# Reshaping a minibinder against a VRR-NUC domain protein

The target is a protein containing a VRR-NUC domain. Its binding site comprises the N-terminus, a lysine-rich helix with exposed nonpolar side chains, and a neighboring strand.

Target sequence: MTPEAKVKLKIHAALKAQGAYAVNYIGGIHATNGTPDILACFEGRFVGIEAKAGSNKPSDLQLISLRKIHEADGIALVINETNLDLVRDLKRCQSNYRLFIRPPKADDGAGEEPLKKRPAKAGSLRKEETTQLG

The starting design, a helical minibinder of 64 residues: PSEEFDEEMREIIKILMEDPDGAEAMLDFLKEQGADESTYKEFRRLMERNDVEALARLFERFDQ

This is the structural model for those sequences.
């Protein structure tokens, strides 16, 4: 038995015991990378759960998907053997994915913050093309 | 296997066997363990009988 598969079974049992509807995401070779292992609906909220075993961490793509879920007012979780209690009380549960974000690498990201703000200049010109505000 | 493992697994099975989405989660577990067709047939039979104990023993075989 893989530890991650057992964590997934425990998550499903906890979700169902609280009245959530949950499914495993089965992506295949053409699926969007980074989608959480378990997708659920609880009291009208979207829940995305990445199951991990031991000290394994989510990939960058998984963290991006979890962030998008959280920003859309969903609950975005990374669950392993040590924090299973989070899914046993979803009414009080908050997203925890930020605890798993890796520190930025000094060379790659921190030195060029203005580059990440490029939209400020393009925003002046691009905002006039109103249908593409997206 | 420990008594705690057996008891926890039985509780999980009782919860999941109540409807098709729970049954699907259990089937996905067997697929991830590389279960063969004879195991899927056994799983379906045990689900039809609501045999929690035998289902727990089935899952325990993949805990090795």
């Amino acid at each position: 038995m893989t530890p991650e598969a057992k964590v997934k079974l425990k998550i499903h049992a906890a979700l169902k015991a609280q009245g959530a509807y949950a499914v495993n995401y089965i992506g295949g070779i053409h699926a969007t990378n980074g989608t959480p292992d378990i997708l659920a609906c609880f009291e009208g909220r979207f829940v995305g759960i990445e199951a991990k075993a031991g000290s394994n961490k989510p990939s960058d793509l998984q963290l991006i998907s979890l962030r998008k879920i959280h920003e859309a007012d969903g609950i975005a979780l990374v669950i392993n053997e040590t924090n299973l209690d989070l899914v046993r009380d979803l009414k009080r549960c908050q997203s925890n994915y930020r605890l798993f974000i890796r520190p930025p690498k000094a060379d790659d990201g921190a030195g060029e913050e203005p580059l990440k703000k490029r939209p400020a200049k393009a925003g002046s010109l691009r905002k006039e093309e109103t249908t593409q505000l997206g | 296997p420990s008594e705690e493992f057996d008891e926890e697994m039985r509780e999980i099975i009782k919860i999941l066997m109540e409807d098709p989405d729970g049954a699907e989660a259990m089937l996905d577990f067997l697929k991830e363990q590389g279960a063969d067709e004879s195991t899927y047939k056994e799983f379906r039979r045990l689900m039809e009988r609501n045999d929690v104990e035998a289902l727990a023993r089935l899952f325990e075989r993949f805990d090795q």

Binder helices 1 and 2 supply most contacts, covering the target helix from Ala5 to Lys16 and reaching Tyr21 and Asn24 on its strand. All structures and binding effects here are computed, and none has been tested experimentally. Each design is compared with the current lead, initially the starting sequence.

## Design 1: E8L, E32K, F59K

As a result of E8L, E32K and F59K, predicted affinity drops sharply. Binder Glu8 and Glu32 originally form salt bridges with target Lys10 and Lys8, while binder Phe59 rests on target Leu9. The variant cannot be placed reliably, plausibly because it trades complementary contacts for positive charge beside a positive helix.

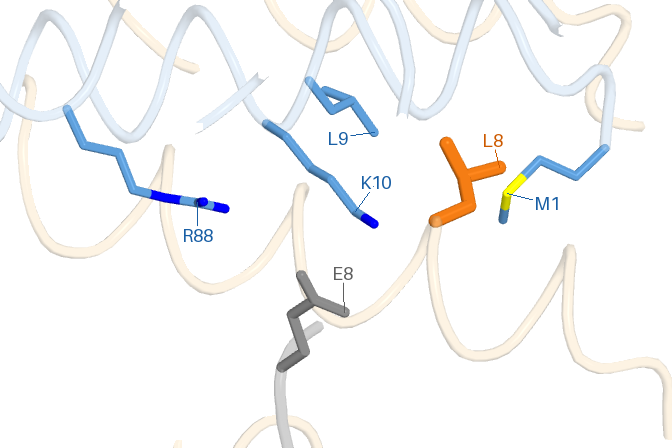
E8L overlaid on the lead's pose near target Leu9 and Lys10, with the old side chain gray, the new one orange and target residues blue. Only one of the repeated predictions is pictured each time, with dashes for its possible hydrogen bonds; a bond that most other predictions lack is treated as absent in the text.

## Design 2: M9L, L16E, D21N

According to the structural model, M9L, L16E and D21N greatly decrease binding. In the lead, binder Leu16 lies against target His12, Ala13 and Lys16, and binder Asp21 pairs with that lysine. Burying a glutamate may be costly, but no dependable complex emerges to show this.

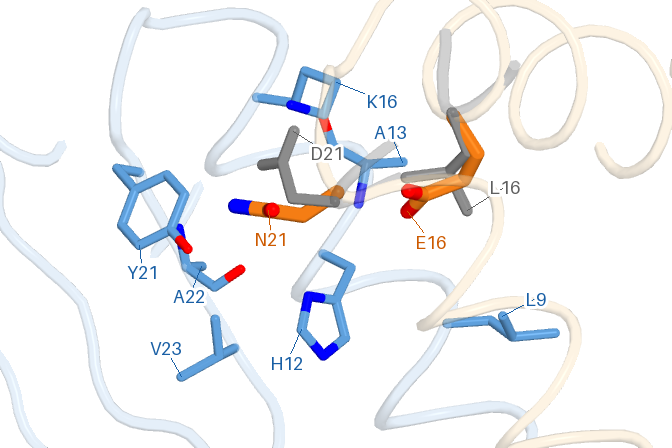
L16E and D21N overlaid on the lead's pose near target His12, Lys16 and Tyr21.

## Design 3: L16F

L16F, applied alone, yields a much looser predicted binder, with no well-defined placement. Phenylalanine is hydrophobic too, so the surface around target His12 and Ala13 seems to select for leucine's size and shape.

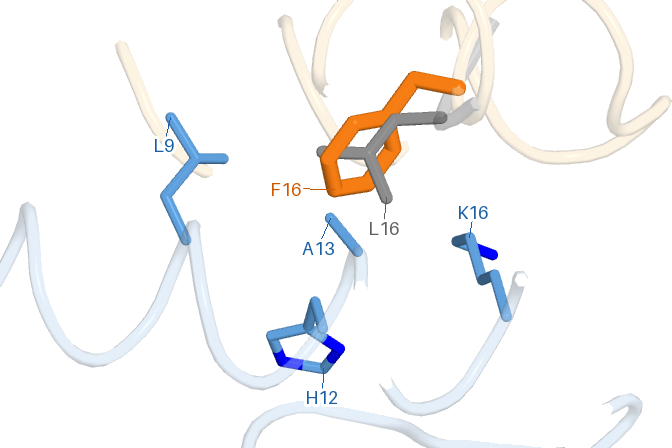
L16F beside target His12, Ala13 and Lys16.

## Design 4: I12L, L16Y

With I12L and L16Y, computed affinity falls steeply. The lead's Ile12 sits against target Leu9, Lys10 and Ala13. The new contacts are uncertain, though another aromatic ring at binder position 16 could by itself explain the loss.

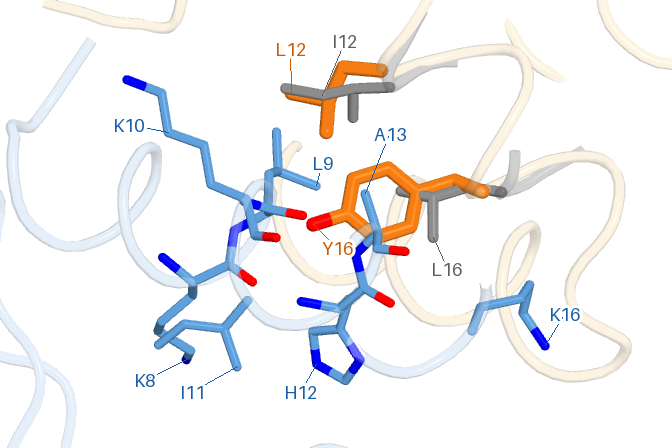
I12L and L16Y overlaid on the lead's pose near target Leu9, His12 and Ala13.

## Design 5: F5Q, E8D, Q33R

In the model, F5Q, E8D and Q33R weaken binding greatly. Binder Phe5 originally touches target Met1 and Lys6, and the shorter Asp8 might struggle to reach target Lys10. With no trustworthy arrangement for the variant, the cause stays open.

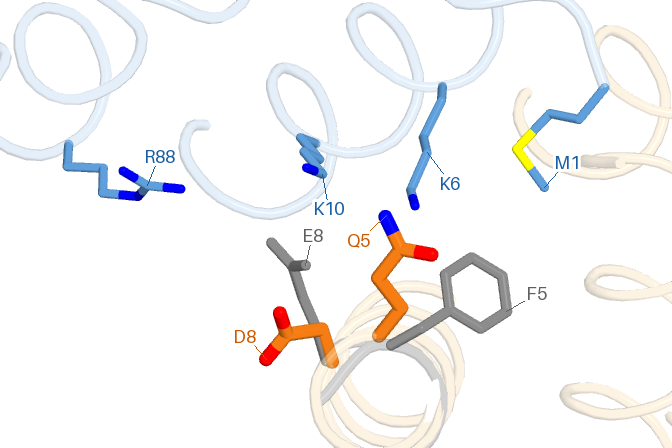
E8D and F5Q overlaid on the lead's pose near target Met1, Lys6 and Lys10.

## Design 6: M9Y, I12F, F59L

Together, M9Y, I12F and F59L are expected to yield a far looser binder. The lead's Ile12 and Phe59 both meet target Leu9. Redistributing bulk here may spoil the fit, although the variant's position is unresolved.

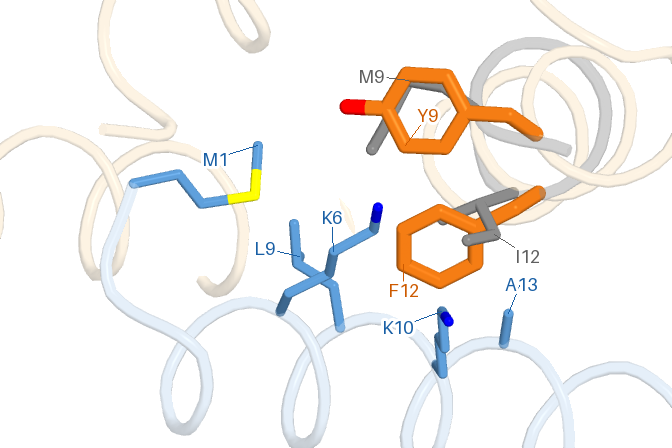
I12F and M9Y overlaid on the lead's pose near target Lys6, Leu9 and Ala13.

## Design 7: D28S, E32N, Q64R

Following D28S, E32N and Q64R, predicted affinity decreases markedly, and no reliable complex forms. The swaps remove the binder carboxylates that hydrogen-bond to target Asn24 and pair with target Lys8, which probably erodes polar complementarity.

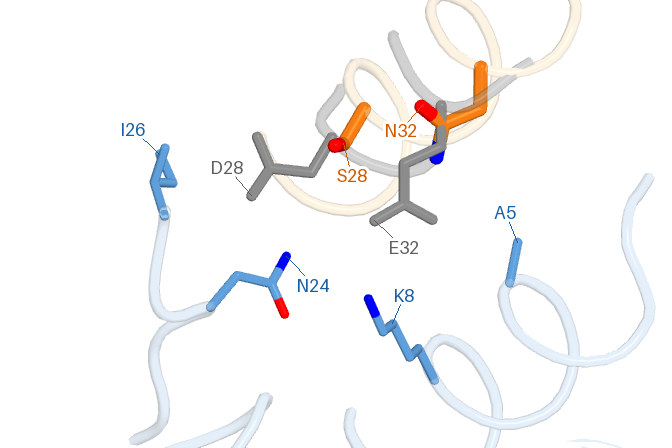
D28S and E32N near target Lys8 and Asn24.

## Design 8: F29Y

According to the model, F29Y increases binding. Binder Phe29 contacts target Met1, Ala5 and Leu9, whereas Tyr29 contacts Ala5, Lys6 and Leu9. Tyrosine keeps the ring and adds a hydroxyl, which may suit the border between a nonpolar patch and a lysine. This design becomes the current lead.

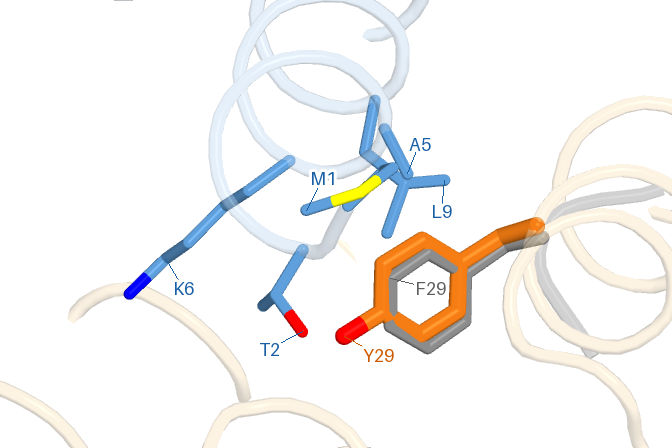
F29Y among target Met1, Ala5, Lys6 and Leu9.

## Design 9: L16F, F62W

L16F and F62W, applied to this lead, yield a much weaker predicted binder with no settled placement. The lead's Phe62 makes no persistent target contact, so L16F, already damaging alone, is the likelier cause.

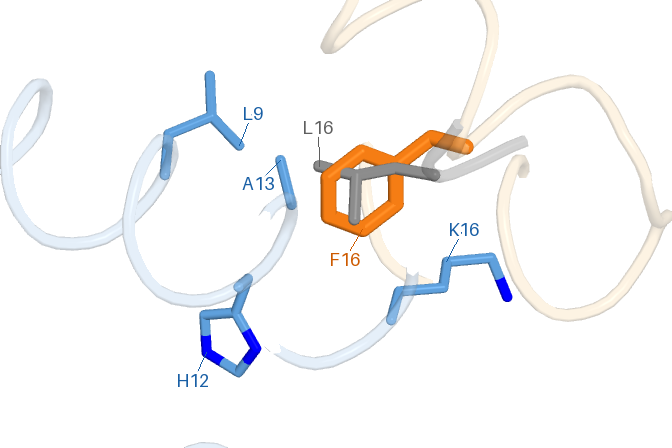
L16F near target Leu9, His12 and Ala13.

## Design 10: I12T, L16M, D28T

As a result of I12T, L16M and D28T, modeled affinity plunges. Threonine offers target Leu9 less nonpolar surface than binder Ile12 does, and cannot present Asp28's carboxylate to target Asn24. The new geometry is uncertain, and methionine's effect is not isolated.

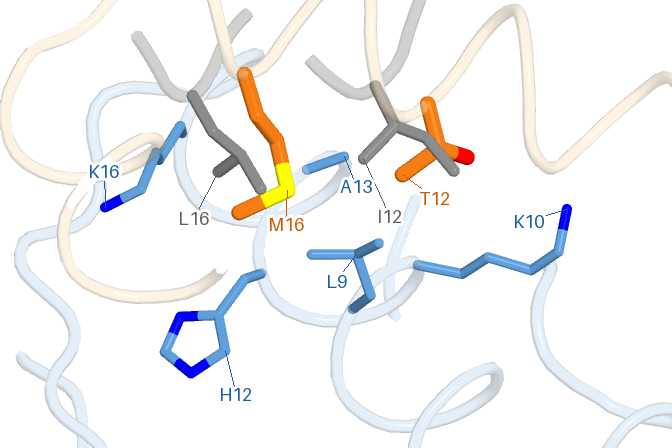
L16M and I12T beside target Leu9, His12 and Ala13.

## Design 11: E8D, A25Y, D28E

The model indicates that E8D, A25Y and D28E greatly reduce binding. The lead's small Ala25 fits against target His12, where tyrosine may lack room. The acidic swaps preserve charge but alter reach, and no credible complex separates these explanations.

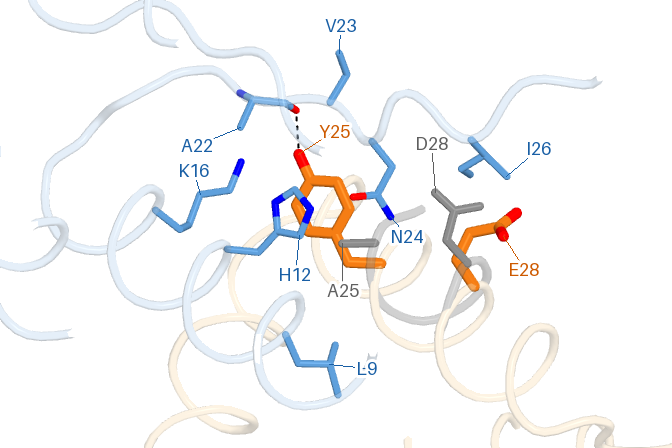
A25Y and D28E near target His12 and Asn24.

## Design 12: D21N

D21N on its own yields a looser predicted binder. Binder Asn21 still leans on target Tyr21, but its neutral amide cannot keep Asp21's salt bridge to target Lys16. That lost attraction probably explains the decline.

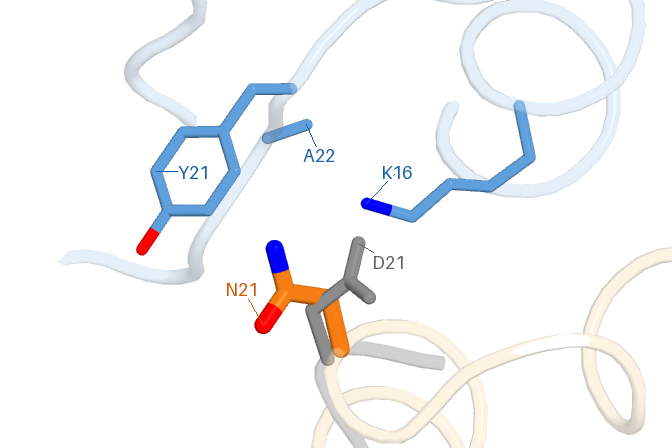
D21N beside target Lys16, Tyr21 and Ala22.

## Design 13: M9Q, I15A, D21T

With M9Q, I15A and D21T, expected affinity falls a long way. Binder Ala15 and Thr21 retain contact with target Ala13 and Tyr21, respectively, but both let go of target Lys16. Binder Gln9 has no lasting contact, and Phe5 leaves target Lys6. These packing losses may compound the missing salt bridge.

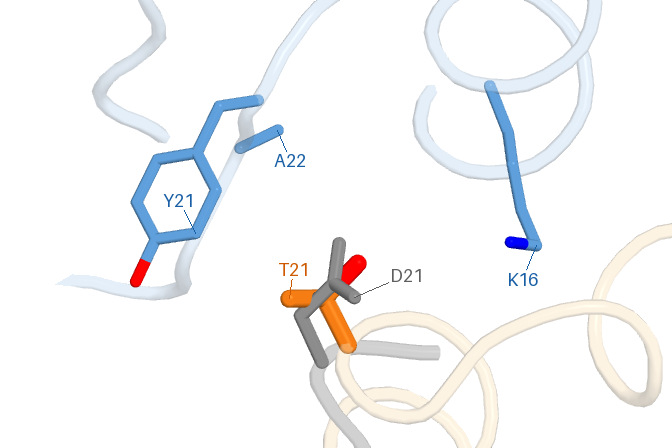
D21T beside target Lys16 and Tyr21.

## Design 14: L16G, A25I

In the model, L16G and A25I severely decrease binding, leaving the complex ill-defined. Both original binder residues meet target His12. Glycine removes a side chain and tends to destabilize helices, while isoleucine may crowd the histidine.

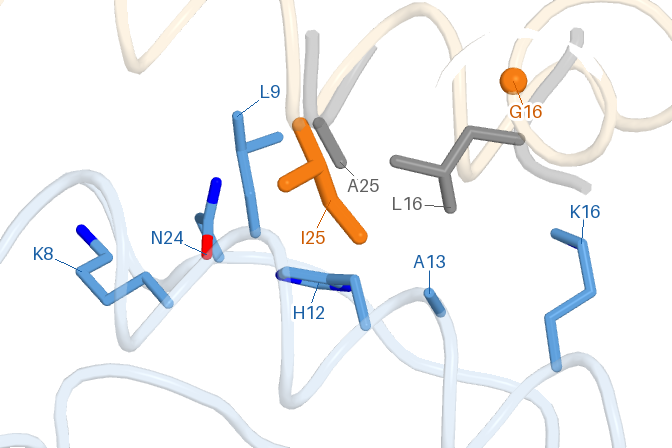
A25I and L16G overlaid on the lead's pose near target His12 and Ala13.

## Design 15: E18P, D28N, Y29F

Applying E18P, D28N and Y29F yields a binder predicted to be looser. Binder Asn28 only grazes target Asn24, losing the hydrogen bond, and Phe29 shifts from target Lys6 back to Met1. Binder Leu16 also loses target Lys16, while Pro18 makes no stable contact. Undoing the favorable tyrosine swap likely contributes.

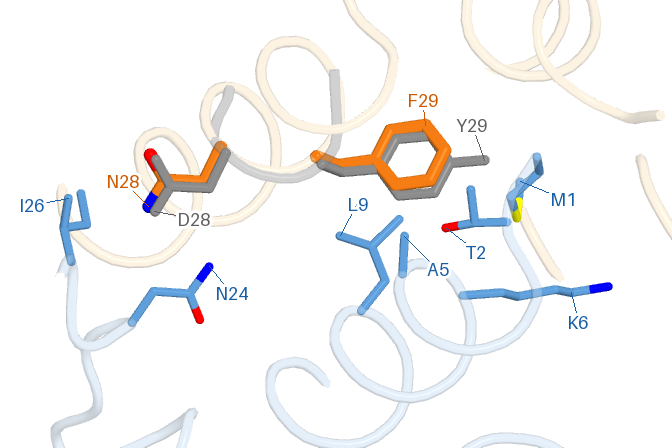
Y29F and D28N near target Met1, Lys6 and Asn24.

## Design 16: M26Y, Y29Q, E32Q

After M26Y, Y29Q and E32Q, computed affinity decreases greatly. The binder gives up its ring against target Ala5, Lys6 and Leu9, and its charge opposite target Lys8. Either loss could matter, but the variant's contacts cannot be assigned.

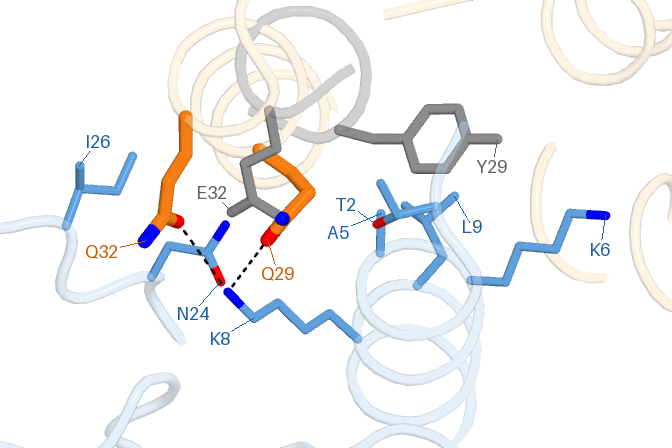
Y29Q and E32Q near target Ala5, Lys8 and Leu9.

## Design 17: F5E, Q33N

According to the model, F5E and Q33N increase binding. Binder Asn33 settles against target Thr2, which Gln33 only brushes, and binder Leu16 gains contact with target Leu9. Binder Glu5 touches target Lys6 less than Phe5 does, although its charge may suit the nearby lysines. Neither swap is isolated, and both enter the current lead.

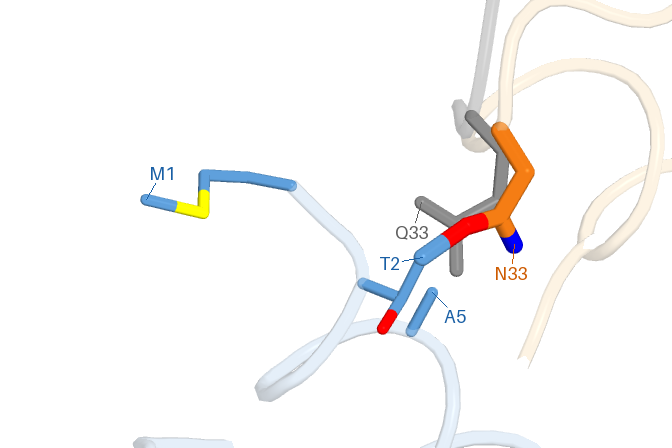
Q33N beside target Met1, Thr2 and Ala5.

## Design 18: E7R, D21N, E60L

E7R, D21N and E60L, applied to this lead, yield a tighter predicted binder. Binder Asn21 again forfeits the salt bridge to target Lys16 and stays on Tyr21, but now also hydrogen-bonds to the backbone of target Ala22, perhaps compensating. Binder positions 7 and 60 lack persistent target contacts before and after, so contacts do not explain their role. Since D21N alone is unfavorable in an earlier lead, the gain belongs to the combination, which is kept.

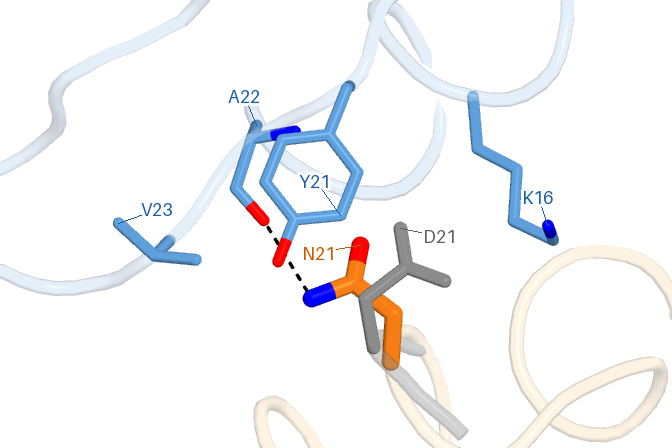
D21N near target Lys16, Tyr21, Ala22 and Val23.

## The resulting binder

Design 18 is the best overall and is predicted to bind far better than the start, with a confidently modeled interface. It carries F5E, E7R, D21N, F29Y, Q33N and E60L.

Final sequence: PSEEEDREMREIIKILMEDPNGAEAMLDYLKENGADESTYKEFRRLMERNDVEALARLFLRFDQ

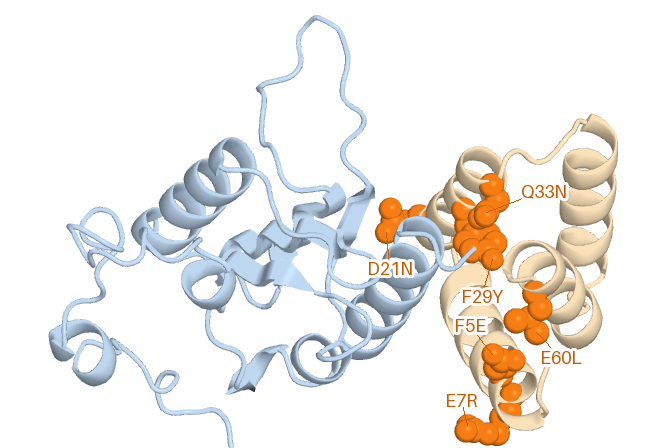
The whole final complex, with the target pale blue, the binder pale orange and side chains that differ from the start as orange spheres.

## What this target wants

The predictions favor a closely fitted nonpolar center, with binder Met9, Ile12, Ile15, Leu16, Ala25 and Phe59 covering target Leu9, His12 and Ala13. Single swaps support leucine over phenylalanine at binder position 16, and tyrosine over phenylalanine at 29. Evidence for the other central residues, including a small side chain at 25, comes from contacts and combined swaps.

Around this center, the favored binder offers acids: Glu8, Asp19, Glu32 and Asp63 pair with target Lys10, Lys16, Lys8 and Lys6, respectively, and binder Asp28 hydrogen-bonds to target Asn24. Binder position 21 depends on context, with aspartate supplying a salt bridge and asparagine succeeding in a combination where it reaches the strand's backbone.

The predictions argue against adding aromatic bulk at binder position 16 and, less directly, at 12 or 25. They also disfavor combinations that put charge in the nonpolar center or remove the acids at binder positions 8, 28 and 32.